The starting design was a 79-residue minibinder that lay against an Imm33 domain-containing protein from Ferrimonadaceae, meeting it with three strands and the loops at both ends of its chain.

Target: MTDSQVTQGHRAEWLIVSQQVLDGALPGFVYRERPMGVGDSGWRVFSGEESGEYLAVPAHTQLLGCSELLARLPELAPQLVGPVGRVWERLDGRWTRVSDQGESE

Starting design: MLKKLYEPLKSLRNGGDSYLVTVYAFYKNGPISLLPFRVPAEDNSEKTAYDKGEDVADEIREKDPDAEVYIRVRKLVPQ

In silico complex, binder last:
């Protein structure tokens, strides 16, 4: 039980990430919203530079295990922390927390 | 048309309040698209932000009438 609790959380869950990030774009906007279904962590990971035409292609949005994303991008670990409503934005190479007014529920 | 309706998440000036608009599309055969964007709150109401989300949703539905499209809007206040 204790070991499974230490390894629970985001590792068993999936998130949504843009293919642009998986293709090497630096992540720049990371946020957590209410899960859409079973196993959804609520985390959404974007570069912040994706165009609408890019994101309108369904193959450019990927569901990926949280642990798999962190294996690829271990530097994101501090950004996949926080409750539903958390928003992170990278400005000038630094992550900042953006306050949220509507998702505390 | 998405070029007219959609600006990337980080294209917005970061000094003021904004609305985060997220448009989800669920396609019949399983894929999900997620199109998040920001609308400045200084010049727009929450209703206007939602309406801009609906414009994006309409573009998706034109291309795939069977897609189920949902819109979420929430306000962001910088620290």
């Amino acid at each position: 039980m204790t070991d499974s609790q230490v390894t629970q959380g985001h590792r068993a869950e999936w998130l949504i990430v843009s293919q642009q990030v998986l293709d090497g774009a630096l992540p720049g906007f990371v946020y957590r919203e209410r899960p859409m279904g079973v196993g959804d962590s609520g985390w959404r990971v974007f570069s912040g530079e994706e165009s609408g035409e890019y994101l309108a292609v369904p193959a450019h949005t990927q569901l990926l295990g949280c642990s798999e994303l962190l294996a690829r991008l271990p530097e994101l670990a501090p950004q996949l922390v926080g409750p539903v409503g958390r928003v992170w934005e990278r400005l000038d190479g630094r992550w900042t927390r953006v306050s949220d007014q509507g998702e505390s529920e | 048309m998405l070029k007219k309706l959609y600006e990337p998440l980080k294209s917005l000036r970061n000094g003021g309040d904004s609305y985060l608009v997220t448009v989800y599309a669920f396609y019949k055969n399983g894929p999900i698209s997620l199109l998040p964007f920001r609308v400045p709150a200084e010049d727009n109401s929450e209703k206007t932000a939602y309406d801009k989300g609906e414009d994006v949703a309409d573009e998706i539905r034109e291309k795939d009438p069977d897609a189920e499209v949902y819109i979420r809007v929430r306000k962001l206040v910088p620290q």

The binder's N-terminal loop followed the target from Gly48 to Glu53. Its Leu9, Leu20, Leu34 and Pro36 covered an aromatic patch formed by the target's Phe29, Tyr31 and Phe46. Its third strand brought Arg72 and Arg74 to the target's Glu33 and Asp100, then ran alongside target residues 97 to 101. All structures and binding effects here are model predictions, and experiments might show otherwise.

The first candidate put tryptophan in place of Arg72, threonine in place of Arg74, isoleucine in place of Leu76 and phenylalanine in place of Pro78, and was predicted to weaken binding. Both arginines' salt bridges disappeared, along with their hydrogen bonds to the target backbone, a plausible cost that the new side chains did little to repay. The starting design remained the working design.

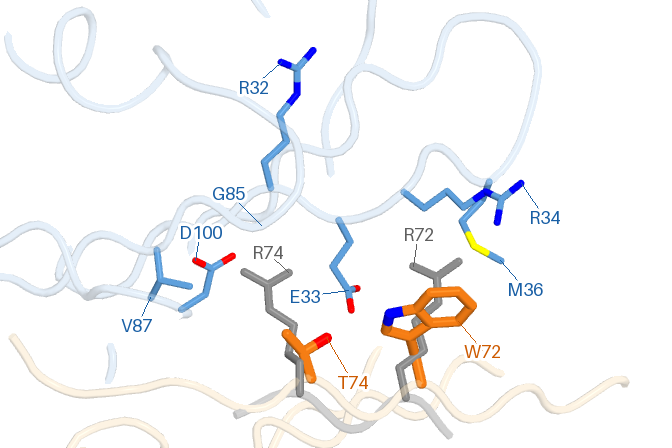
Threonine in place of Arg74 and tryptophan in place of Arg72 near the target's Glu33, Gly85 and Asp100, with old side chains gray, new ones orange and target residues blue. Dashes in these pictures mark polar contacts in a single prediction; the text follows the consensus of the predictions, so the two can differ.

Phenylalanine in place of Leu9, methionine in place of Leu34 and Val77, and valine in place of Lys75 were together predicted to weaken binding greatly. Phe9 and Met34 both reached the target's Tyr31, but the backbone hydrogen bonds from positions 9, 75 and 77 to the target's Gly48, Gln101 and Ser99 were gone. Added side-chain contact apparently could not replace that main-chain pairing.

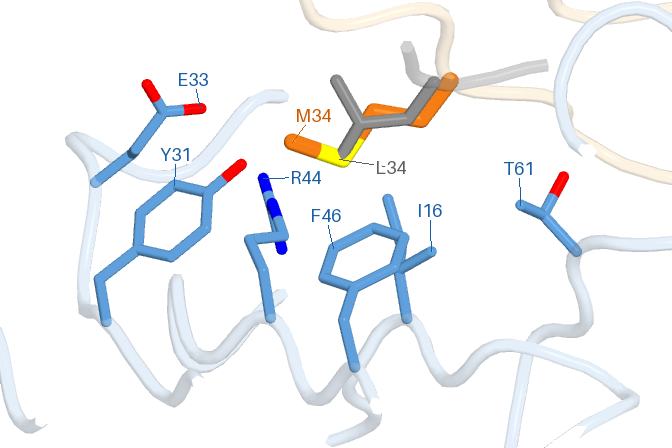
Methionine in place of Leu34, with the target's Ile16, Tyr31, Arg44 and Phe46.

With arginine in place of Lys3, methionine in place of Leu20, serine in place of Pro36 and isoleucine in place of Val77, binding was predicted to weaken. Arg3 drifted off the target's Glu53. Ser36 hydrogen-bonded to the target's Tyr31 but gave up the proline's nonpolar contact with that ring and Phe46, perhaps a poor trade on an aromatic surface.

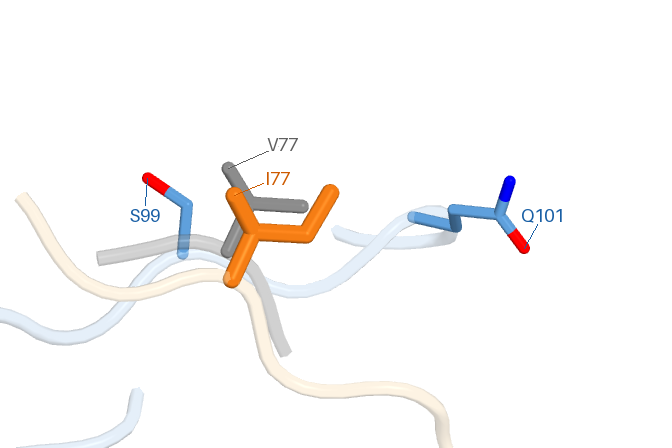
Isoleucine in place of Val77, beside the target's Ser99 and Gln101.

Isoleucine in place of Tyr6, on its own, left predicted binding essentially unchanged. It kept contact with the target's Gly52 and lost Ser51, suggesting that the aromatic ring contributed little. The working design retained tyrosine.

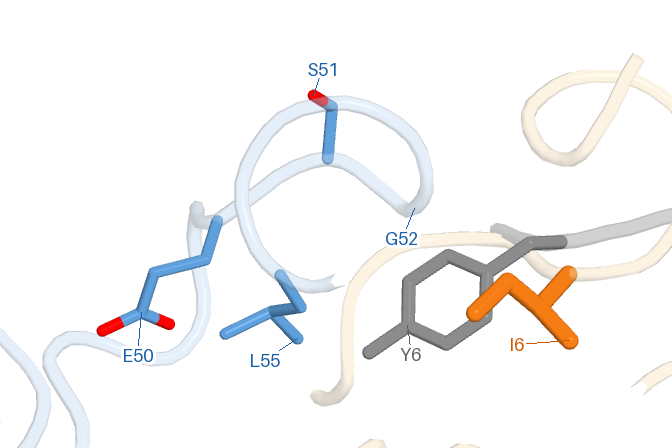
Isoleucine in place of Tyr6, near the target's Ser51 and Gly52.

Combining isoleucine in place of Tyr6 with methionine in place of Leu9, glutamine in place of Lys10 and alanine in place of Leu20 was predicted to weaken binding severely. The binder could not be placed reliably, so its new contacts are unknown. Since Ile6 had been tolerated, suspicion fell on the other three, whose original residues had lain against the target's aromatic patch and Gly48.

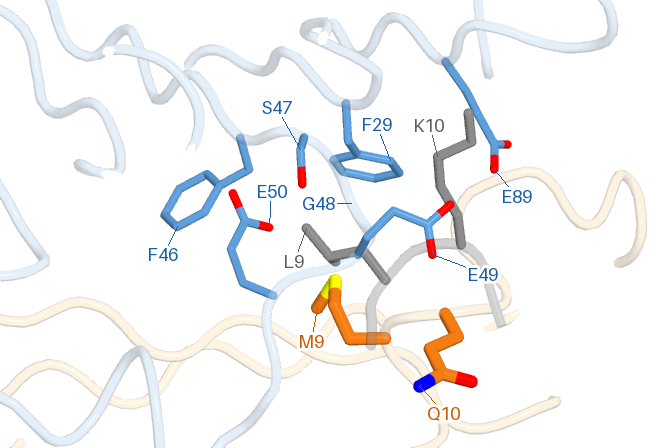
Methionine in place of Leu9 and glutamine in place of Lys10, overlaid on the earlier pose near the target's Phe29, Phe46 and Gly48.

Another candidate carried asparagine in place of Tyr24 and Lys75, lysine in place of Arg38 and tyrosine in place of Leu76. It was predicted to weaken binding sharply. The shorter Asn24 still hydrogen-bonded to the target's Glu33 but no longer reached Arg44 or Met36. Lys38 kept the salt bridge to the target's Glu89 while leaving Phe29, and position 75 lost its backbone bond to the target's Gln101.

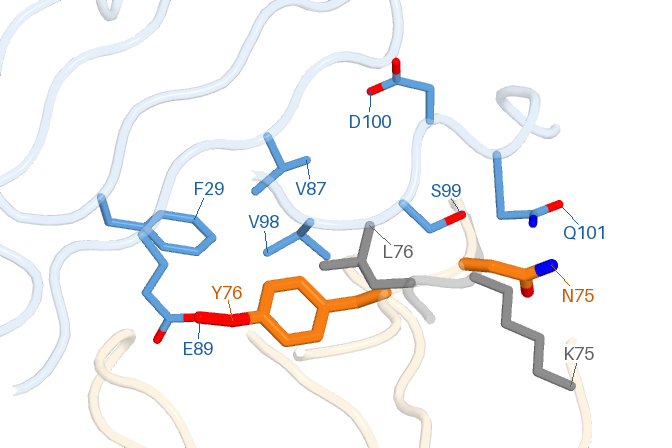
Tyrosine in place of Leu76 and asparagine in place of Lys75, with the target's Val87, Glu89, Val98 and Gln101.

Arginine in place of Leu9, tyrosine in place of Leu34, glutamine in place of Arg72 and aspartate in place of Arg74 were also predicted to weaken binding greatly, and no dependable pose emerged. The set brought charge and bulk to the aromatic patch and put an acid where the target's Asp100 had met a base. Any of these could have contributed.

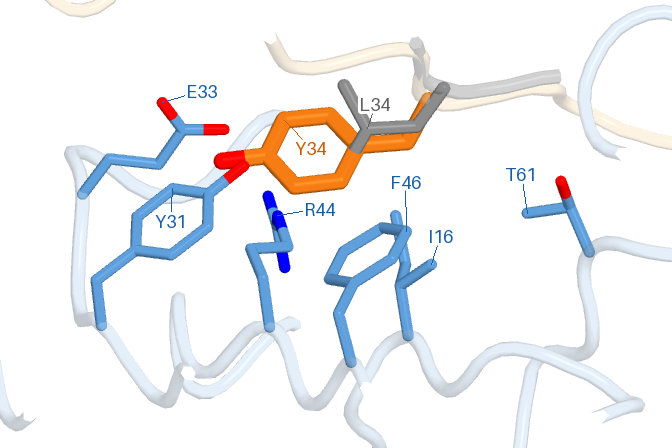
Tyrosine in place of Leu34, overlaid on the earlier pose among the target's Ile16, Arg44 and Phe46.

Methionine in place of Ile32, a single substitution in the second strand, was predicted to strengthen binding. Isoleucine had reached only the target's Leu63, whereas methionine also met Ile16 and Thr61. Its longer, flexible side chain probably filled this largely nonpolar site better. Next door, the binder's Ser33 gained a hydrogen bond to the backbone of the target's Leu55. This became the working design.

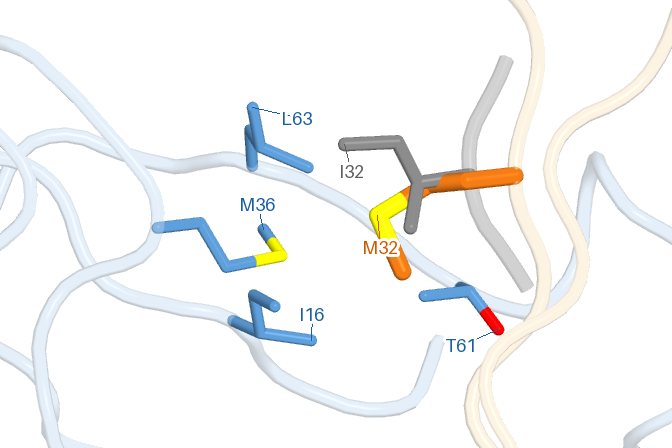
Methionine in place of Ile32, with the target's Ile16, Thr61 and Leu63.

Arginine in place of Glu46, in the binder's helix, was predicted to weaken binding. Neither residue made lasting contact with the target. Some hydrogen bonds from the binder's N-terminal loop were lost, but the contacts do not explain how the charge reversal acted.

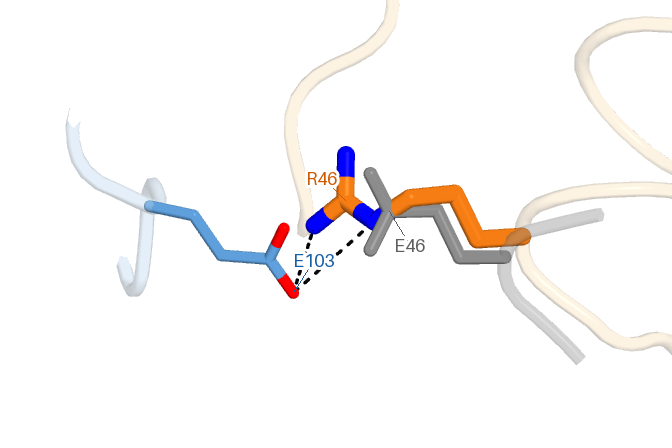
Arginine in place of Glu46, shown with the target's Glu103.

Binding was predicted to weaken with phenylalanine in place of Tyr6, leucine in place of Met32, isoleucine in place of Leu35 and valine in place of Ala67. Leu32 exchanged the target's Thr61 for Trp14, Phe6 lost the target's Ser51, and Val67 stayed clear of the interface. These were modest shifts, and none stood out as the cause.

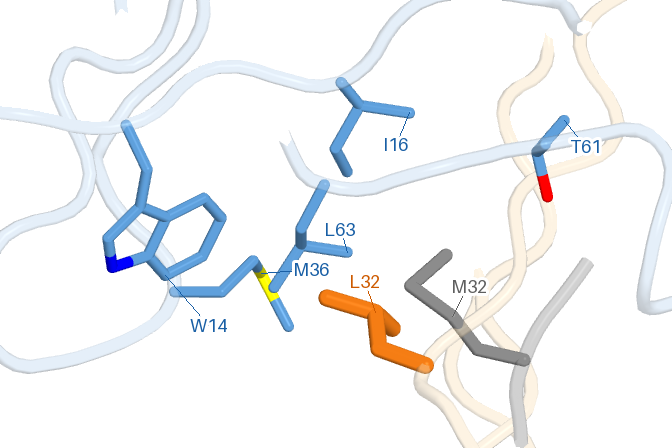
Leucine in place of Met32, with the target's Trp14, Ile16, Thr61 and Leu63.

Aspartate in place of Leu34, tried alone, was predicted to weaken binding. It gained a hydrogen bond to the target's Tyr31 but lost contact with Arg44 and the backbone bond to Thr61. A carboxylate against the target's Ile16 and Phe46 probably cost more in lost hydration than the new bond returned.

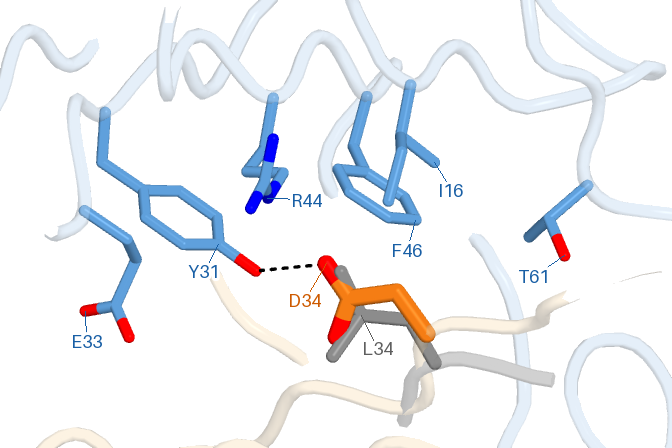
Aspartate in place of Leu34, among the target's Ile16, Tyr31, Arg44 and Phe46.

Asparagine in place of Leu9 was likewise predicted to weaken binding. The polar side chain left the target's Phe29 and Phe46 and only grazed Glu89, while binder positions 9 and 10 both lost their backbone bonds to the target's Gly48. Leucine's fit against the rings seems to have held this loop in register.

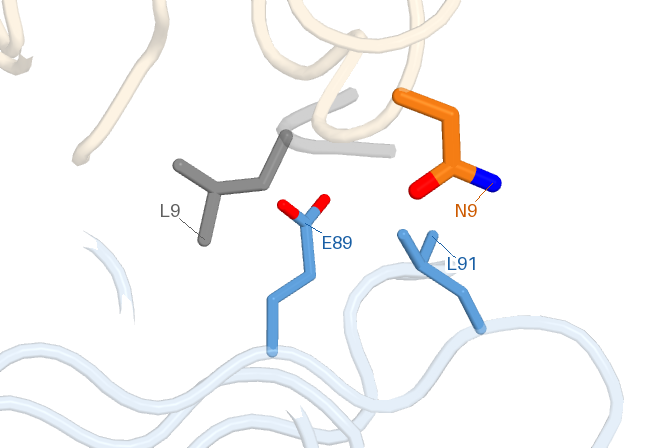
Asparagine in place of Leu9, near the target's Glu89 and Leu91, with the previous binder overlaid on the new pose.

Isoleucine in place of Leu2, aspartate in place of Asn14, leucine in place of Met32 and methionine in place of Arg74 were jointly predicted to weaken binding. Asp14 abandoned a hydrogen bond to the target's Glu89, perhaps through repulsion, and Leu32 again missed the target's Thr61. Methionine's side chain could not reproduce arginine's hydrogen bonds to the backbone of the target's Arg32 and Gly85.

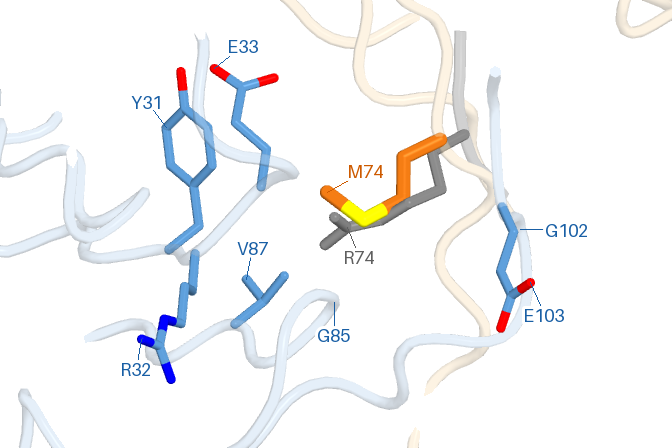
Methionine in place of Arg74, near the target's Arg32, Gly85 and Gly102.

A large weakening of binding was predicted for histidine in place of Lys3, arginine in place of Pro8, leucine in place of Thr22 and glutamate in place of Val73. Arg8 formed a salt bridge with the target's Glu49, yet binder residues 2, 3 and 6 largely withdrew from the target's Ser51 to Glu53. Losing the rigid proline may have loosened the loop, though that substitution was never isolated.

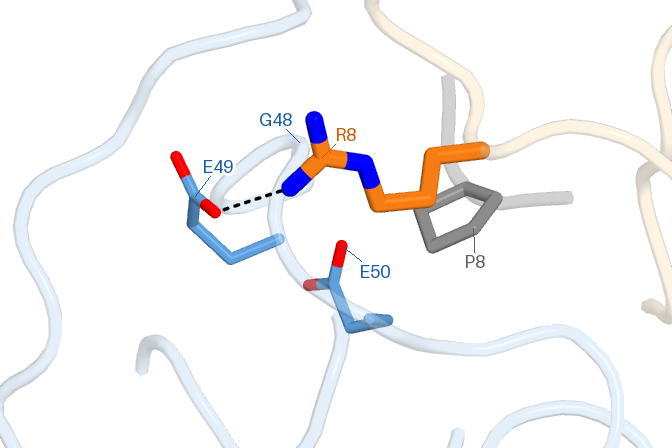
Arginine in place of Pro8, beside the target's Gly48, Glu49 and Glu50.

Isoleucine in place of Leu2, glutamate in place of Lys3 and Thr22, and aspartate in place of Thr48 were together predicted to strengthen binding. Ile2 added contact with the target's Glu53, and Glu3 hydrogen-bonded to the backbone of the target's Gly52 and Glu53, as carboxylates often do at the start of a helix. Glu22 gained a hydrogen bond to the target's Tyr31, while Asp48 stayed out of contact.

Both new glutamates sat near target acids, Glu53 and Glu33. The binder's Arg74 took over the Glu33 salt bridge from Arg72, possibly easing the repulsion there. No single substitution can be credited, and all four entered the working design.

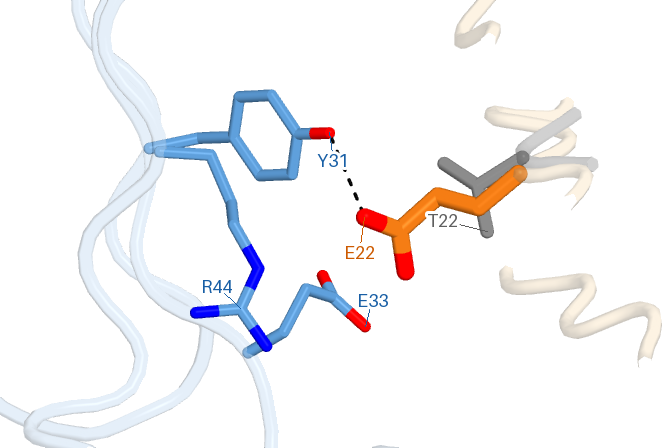
Glutamate in place of Thr22, with the target's Tyr31, Glu33 and Arg44.

Lysine in place of Leu20, glycine in place of Glu22, asparagine in place of Arg38 and methionine in place of Gln79 were predicted to weaken binding substantially. Lys20 found a salt bridge with the target's Glu33, but Gly22 lost the target's Tyr31, Asn38 lost Phe29 and Glu89, and Met79 lost a hydrogen bond to Asp100. Glycine may also have destabilized the first strand.

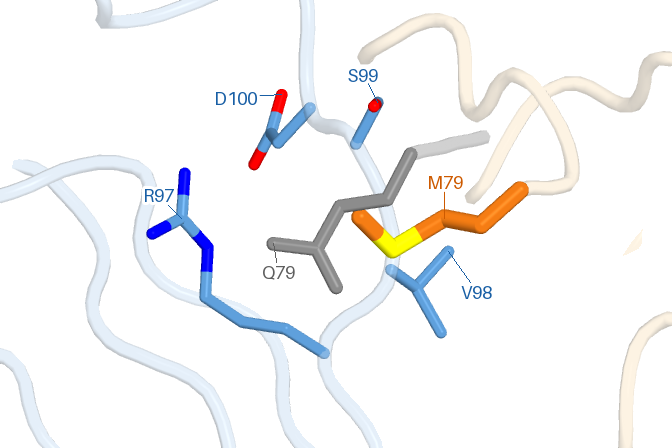
Methionine in place of Gln79, alongside the target's Arg97, Val98 and Asp100.

With isoleucine in place of Pro8, proline in place of Leu9, alanine in place of Ser33 and methionine in place of Arg74, binding was predicted to weaken drastically. Binder residues 8 to 10 came away from the target around Gly48, plausibly because Pro9 lacked both leucine's reach and a backbone NH. Ala33 and Met74 merely brushed the surface, without their predecessors' hydrogen bonds.

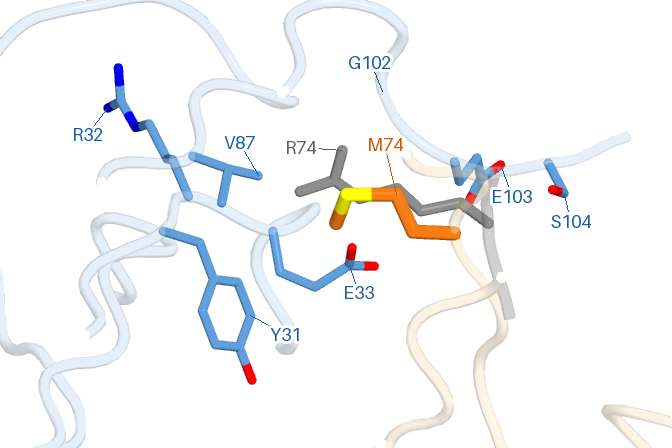
Methionine in place of Arg74, near the target's Tyr31, Arg32 and Glu33.

Valine in place of Leu20 was predicted to weaken binding. Leucine had rested against the target's Tyr31, whereas valine only skimmed Phe29, and the binder's Arg38 lost its own contact with that ring. The shorter side chain probably left the aromatic patch less well covered.

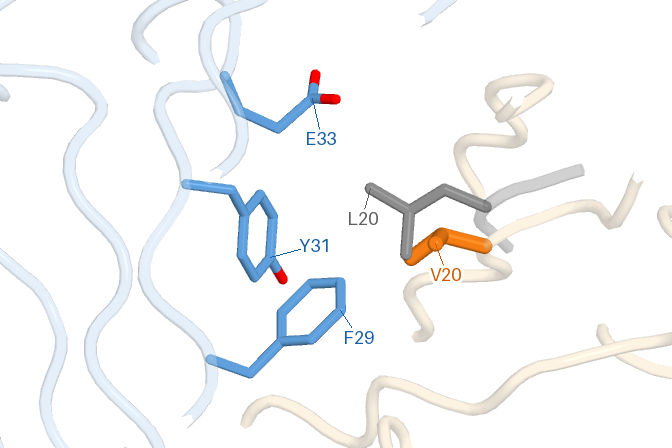
Valine in place of Leu20, with the target's Phe29, Tyr31 and Glu33.

The best design overall therefore carried Ile2, Glu3, Glu22, Met32 and Asp48. It had a confidently modelled interface and was predicted to bind far more strongly than the starting design.

Final design: MIEKLYEPLKSLRNGGDSYLVEVYAFYKNGPMSLLPFRVPAEDNSEKDAYDKGEDVADEIREKDPDAEVYIRVRKLVPQ

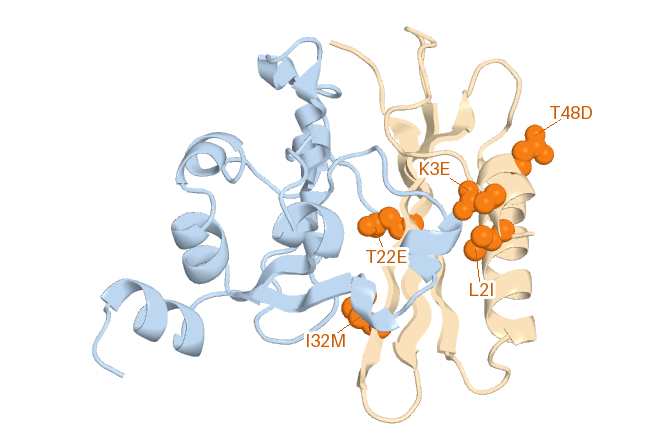
The final complex, with the target pale blue, the binder pale orange and side chains that differ from the start as orange spheres.

For this target, the predictions favor nonpolar side chains of the right reach at the center of the interface. That means leucine at binder positions 9, 20 and 34, around the target's Phe29, Tyr31 and Phe46, and methionine at 32, against its Ile16, Thr61 and Leu63. Single substitutions support these choices, and argue against asparagine at 9, valine at 20 and aspartate at 34. Position 6 was more forgiving.

Around that center, the evidence comes from combined substitutions. It favors glutamates at binder positions 3 and 22, bonding to the target's helix backbone and Tyr31, and arginines at 38 and 74, facing the target's Glu89 and Glu33. The predictions also favor keeping the binder's Pro8 and its backbone pairing with the target's Gly48 and Ser99. Disturbing that pairing is best avoided, since designs that did so fared worse even when they gained a salt bridge or more nonpolar contact elsewhere.